# Pairing a minibinder with the lysine-rich strand of a PPC domain protein

A strand crowded with lysines poses an awkward chemical problem. Its backbone offers hydrogen bonds to a partner strand, but its side chains are long, flexible and comfortable in water, with charged tips on hydrocarbon stems. Such a strand formed the site on this target, a PPC domain-containing protein from the Microgenomates group.

Target sequence: MFYQKIDNSNFLIRVERGEEILSCLKKFCLKLKIKSGFFYGLGALDRVILANYNVSEKKYLEKKFKKSYELTNITGNISFFENDIVIHAHGTLADEKMMVVGGHFVEGVISGTAELYLTALPIKIFKKYDKETGLKLMDLSEKV

Starting minibinder, 90 residues: GRRVVVTPSEDGTTIEIESDVPLAPFLVFSRADLAVNGKVPSFDGDLTVERPAGVRVAVEETPDHVEVRETEPRPEGVRAHIRIHLPLAD

All structures and binding effects described here were predicted by computation, and none was measured.

In the starting model, binder residues 43 to 53, comprising strand 4 and the loops on either side, ran along target residues K58 to K66, making backbone hydrogen bonds. Binder strand 5 added salt bridges. Each trial altered the current lead, initially this starting design, and was compared with it.

## The strand pairing and its flanking loops

Trial 1 made the change L47W. The binder's leucine, in the loop before strand 4, had packed against target K64 and shared a backbone hydrogen bond with it. Predicted binding was improved, and this design became the current lead. The tryptophan kept both interactions and also reached target I49, while binder D44 gained packing and a salt bridge with target K66. A few nearby contacts were lost, but the broad ring probably made up for them by covering more nonpolar surface.

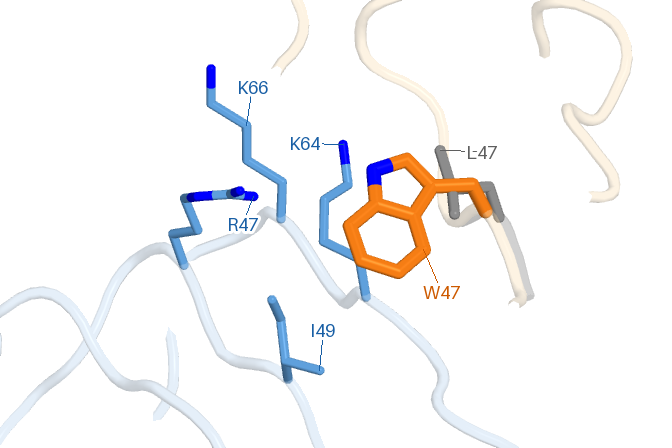
L47W beside target R47, I49, K64 and K66, with the old side chain in gray, the new one in orange and target residues in blue. These views use one predicted model apiece and draw its polar contacts as dashes; some don't hold up in repeat predictions, and the text doesn't count them.

Trial 2 tested D44R in the same loop. The aspartate had packed on target K66 and formed a salt bridge with it, and had a backbone hydrogen bond to target K64. Predicted binding was weaker. The arginine only grazed K66, and the likely cost was trading an attractive charge pair for a positive group among lysines.

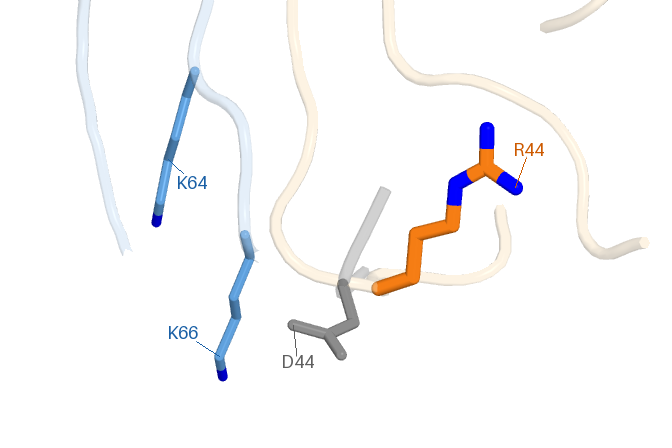
D44R with target K64 and K66.

Trial 3 combined D46E+E61Y. Binder D46 had rested on target K64 and hydrogen-bonded to the backbone of target K66, while binder E61, on strand 5, had formed salt bridges with target R47 and K64. The pair was predicted to destabilize the complex severely. No reliable bound arrangement emerged, so there were no new contacts to interpret, and neither change could be singled out.

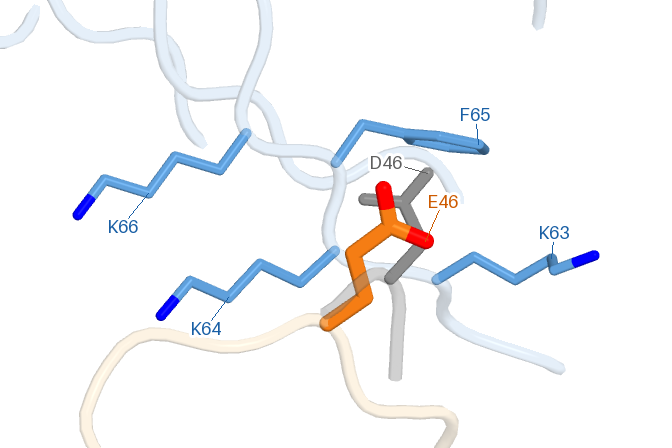
D46E with target K63, K64, F65 and K66.

Trial 4 introduced V49M on strand 4, where the valine had met target E62 only through a backbone hydrogen bond. The change was predicted to stabilize the complex and was carried forward alongside W47. Methionine preserved that bond and packed against E62, as binder W47 now did too. A longer, flexible side chain could plausibly lie along the glutamate's hydrocarbon portion, which valine had not reached.

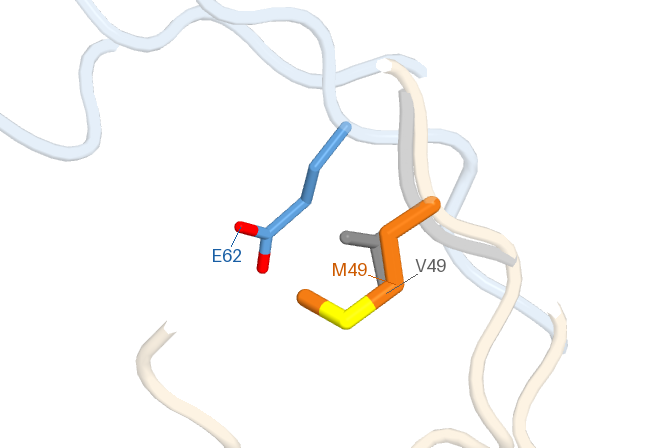
V49M with target E62.

Trial 5 tried T48E, replacing a strand 4 threonine that packed on target K63. Predicted binding was essentially unchanged, and the current lead stayed. The glutamate also packed on K63 but formed no salt bridge, a reminder that neighboring opposite charges do not necessarily pair.

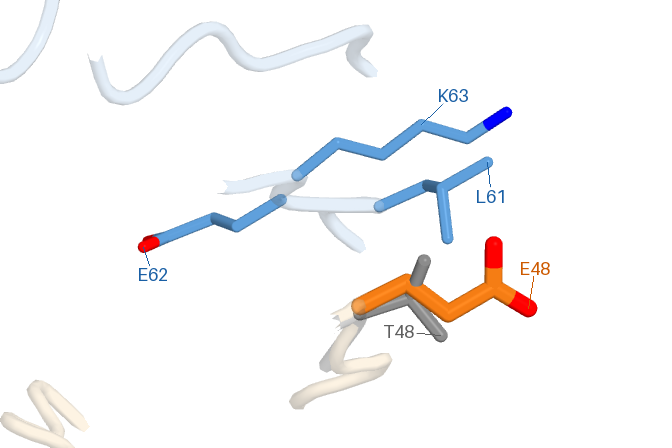
T48E with target L61, E62 and K63.

Trial 6 made the change W47I. By now the binder's tryptophan lay against target I49, E62 and K64. Predicted binding was reduced. Isoleucine retained the backbone hydrogen bond to K64 but none of that packing, and binder D44 lost its hold on target K66. The loop contacts resembled those of the starting design, suggesting that the large ring both covered the target and influenced how the loop sat.

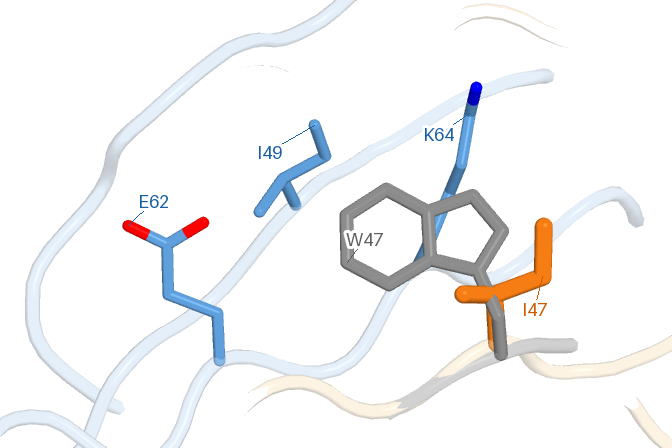
W47I with target I49, E62 and K64.

Trial 7 paired the same binder position with another, as W47V+A53K. The tryptophan had spanned target I49, E62 and K64, while binder A53, just past strand 4, had packed on target Y53 and shared a backbone hydrogen bond with target K58. Predicted binding was far weaker. Valine kept only the backbone bond, whereas the lysine added contacts with target Y60 and L135. Losing the ring probably hurt, as in trial 6, though the lysine may have added a cost of its own.

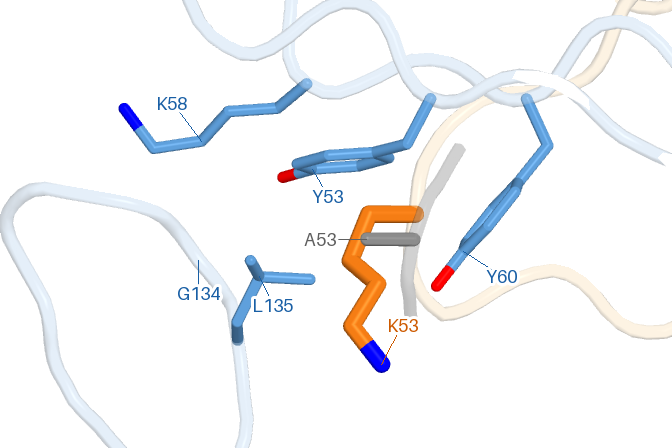
A53K with target Y53, K58, Y60, G134 and L135.

## The binder's body and the interface margins

Trial 8 examined V28I on binder strand 3, where the valine had no lasting contact with the target. The change left predicted binding about where it was and was not kept. Isoleucine made no steady contact either, as expected for a conservative swap away from the interface.

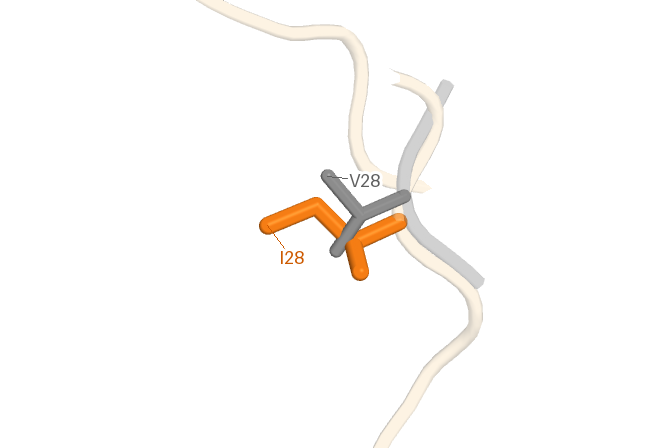
V28I, with no target residue close enough to be drawn.

Trial 9 placed E61P in binder strand 5, removing a glutamate that formed a salt bridge with target K64. Predicted binding was about the same, so the glutamate stayed. Proline had no persistent target contact, which suggested that this salt bridge contributed little. Exposed charge pairs often gain little over being separately surrounded by water.

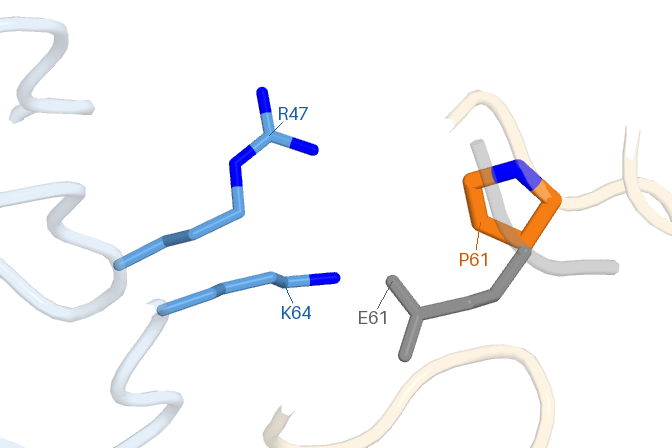
E61P with target R47 and K64.

Trial 10 combined R56K+E61R. Binder R56 had made no steady target contact, and binder E61 had paired with target K64. Together the changes were predicted to destabilize the complex. The new lysine stayed clear of the target, but the arginine put a positive charge close to K64. Since losing the salt bridge had been tolerated in trial 9, repulsion was a plausible cause, although R56K was not tested separately.

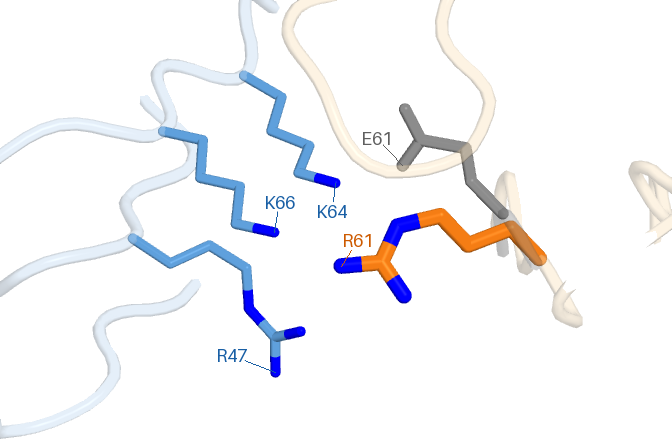
E61R with target R47, K64 and K66.

Trial 11 tested R56W, again at the loop arginine that had no regular partner on the target. Predicted binding showed no clear change, and the design was set aside. The tryptophan merely brushed target K136. Binder A53 gained packing on target K58 and G134, and binder P75 on target Y129, but these marginal contacts apparently added little.

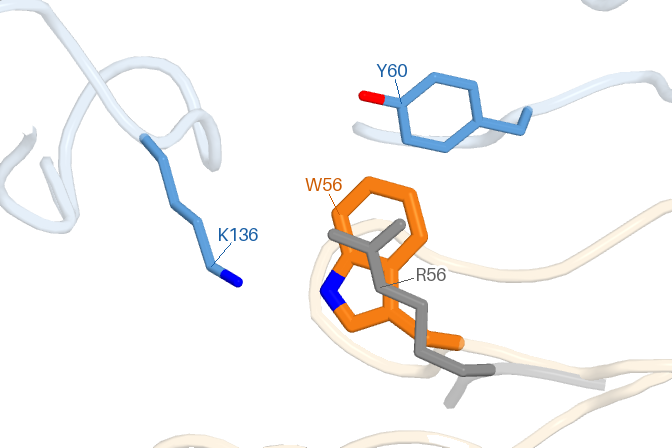
R56W with target Y60 and K136.

Trial 12 brought together E50D+A53K. Binder E50 had only skimmed target Y60 and L61, while binder A53 sat against target Y53 and hydrogen-bonded to the backbone of target K58. Predicted binding was reduced. The aspartate remained just as peripheral, and the lysine extended its packing to target Y60 and G134. These contacts did not explain the loss. Both designs containing A53K fared worse, but each included a second change.

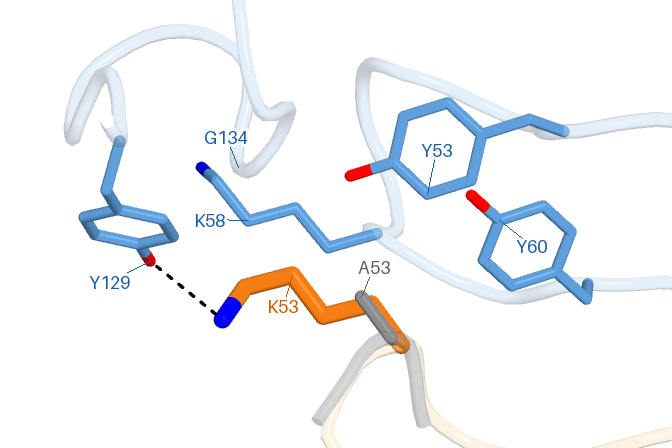
A53K with target Y53, K58, Y60, Y129 and G134.

Trial 13 tried F43E+E50R. In the current lead, binder F43 had no steady target contact, and binder E50 lightly touched target Y60 and L61. The combination was predicted to be roughly neutral and was not adopted. Binder E43 made a backbone hydrogen bond to target K64 and binder R50 formed a salt bridge with target E57, while binder D44 stopped packing on target K66. The effects may have been small or may have cancelled.

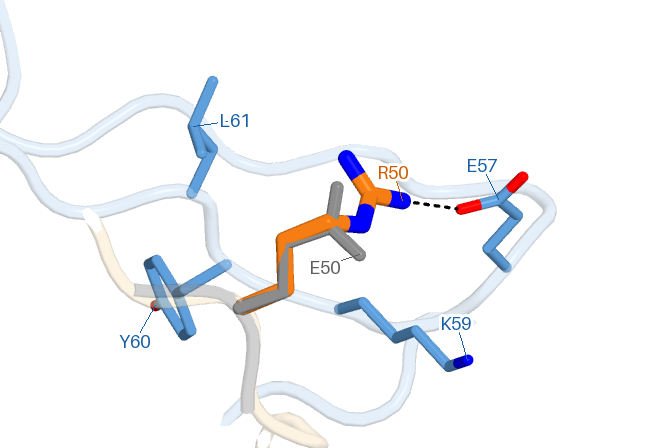
E50R with target E57, K59, Y60 and L61.

Trial 14 combined R2V+F43E, at binder positions in strand 1 and the interface loop that both lacked steady target contacts. Predicted binding was stronger, and both changes joined W47 and M49 in the current lead. The valine made no steady target contact, while E43 again made a backbone hydrogen bond to target K64 and binder D44 again lost its packing on target K66. Both changes made the binder more negative, which may have suited this lysine-rich site, but neither was tested alone.

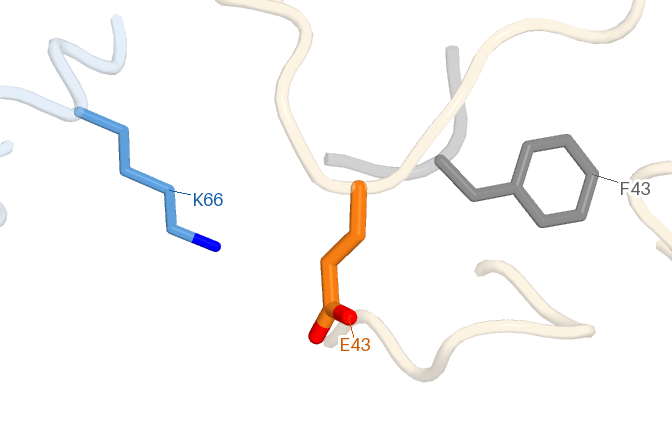
F43E with target K66.

## Strand 4 and its neighbors

Trial 15 made the changes T48E+M49V. The binder's threonine had packed on target K63 and its methionine on target E62. The pair was predicted to destabilize the complex. Although E48 now formed a salt bridge with K63, the valine kept only its backbone bond to E62, and binder E43 lost its bond to target K64. In light of trials 4 and 5, giving up the methionine's packing was the likelier cause.

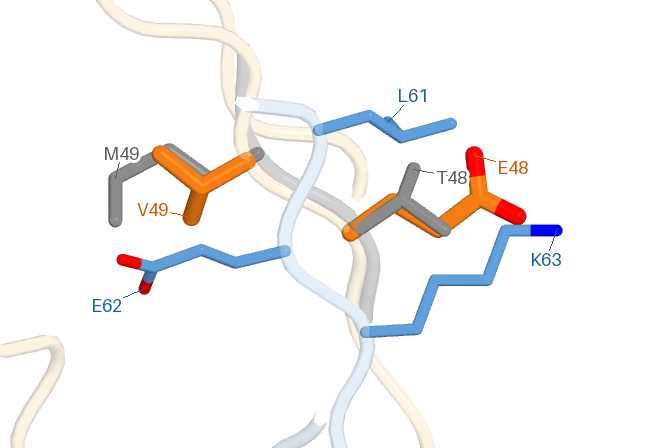
T48E+M49V with target L61, E62 and K63.

Trial 16 tested R51E+V57N. Binder R51 had packed on target Y60, hydrogen-bonded to its backbone and formed a salt bridge with target E62, which binder V57 scarcely touched. Predicted binding was greatly reduced. The glutamate kept the backbone bond but lost the packing and brought a like charge near E62. Binder R56 picked up a salt bridge with E62, and N57 stayed peripheral. The charge reversal probably mattered most, though the asparagine could also have disturbed strand 5.

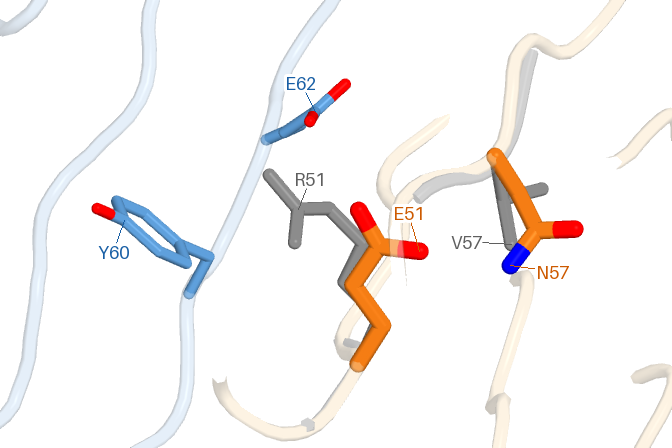
R51E+V57N with target Y60 and E62.

Trial 17 applied T48E alone to the current lead, whose threonine still packed on target K63. Once more, predicted binding was effectively unchanged, and the threonine was retained. The glutamate made only glancing contact with target L61, E62 and K63. This result supported M49V as the source of the loss in trial 15.

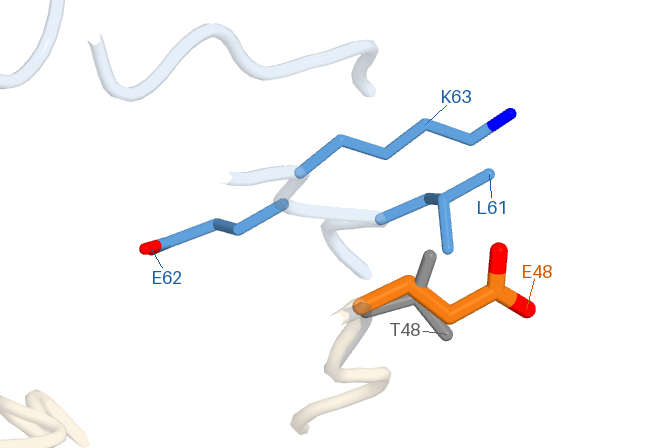
T48E with target L61, E62 and K63.

Trial 18 combined W47M+M49R. The binder's tryptophan had covered target I49, E62 and K64, and its methionine had packed on E62. Predicted binding was much weaker. Both backbone bonds survived, and R49 packed on E62 and added a salt bridge. However, M47 packed only on K64, and binder G45 and D46 lost several contacts. Removing the ring probably contributed, as with the other replacements at position 47, but the arginine's own effect remained unknown.

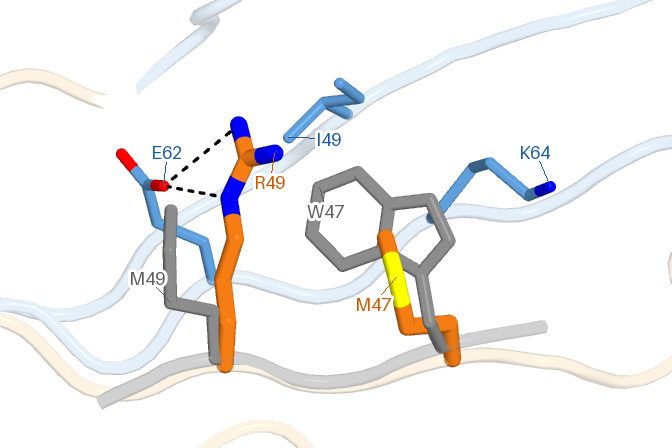
W47M+M49R with target I49, E62 and K64.

## What the target asks of a binder

The best design overall came from trial 14 and carried R2V+F43E+L47W+V49M. Its interface was modelled with confidence, and its predicted binding was far stronger than that of the starting design.

Final sequence: GVRVVVTPSEDGTTIEIESDVPLAPFLVFSRADLAVNGKVPSEDGDWTMERPAGVRVAVEETPDHVEVRETEPRPEGVRAHIRIHLPLAD

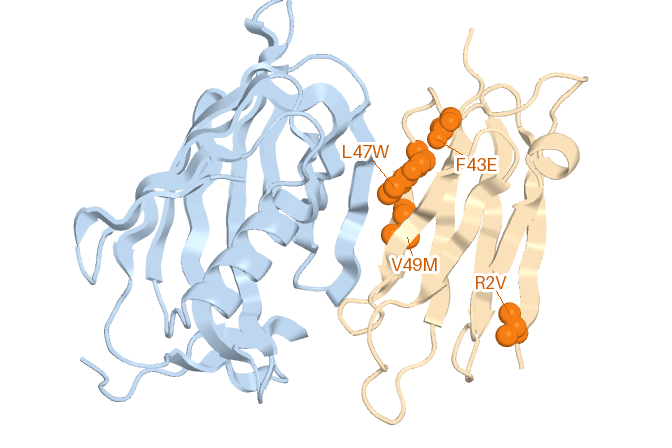
The whole final complex, with the target in pale blue, the binder in pale orange and side chains that differ from the start as orange spheres.

The predictions favored backbone pairing from binder positions 47, 49, 51 and 53 to target K64, E62, Y60 and K58, reinforced by side chains lying across that strand. The clearest preferences were a large aromatic ring at binder position 47, reaching target I49, and a long nonpolar side chain at 49, against target E62.

Charge preferences were local. The models favored an acidic residue at binder position 44, near target K66, and, with less certainty, arginine at 51, beside target Y60 and E62. Binder E43 and V2 were supported only as a pair, while D46 and the small A53 were prudent to keep, since their replacements appeared only in poorer double changes. Binder positions 28, 48, 56 and 61 each tolerated a substitution without predicted gain.

The things to avoid, by these predictions, were smaller side chains at binder positions 47 and 49, positive charge at 44 and probably 61, and probably negative charge at 51. New salt bridges did not rescue designs that had given up packing on the central strand.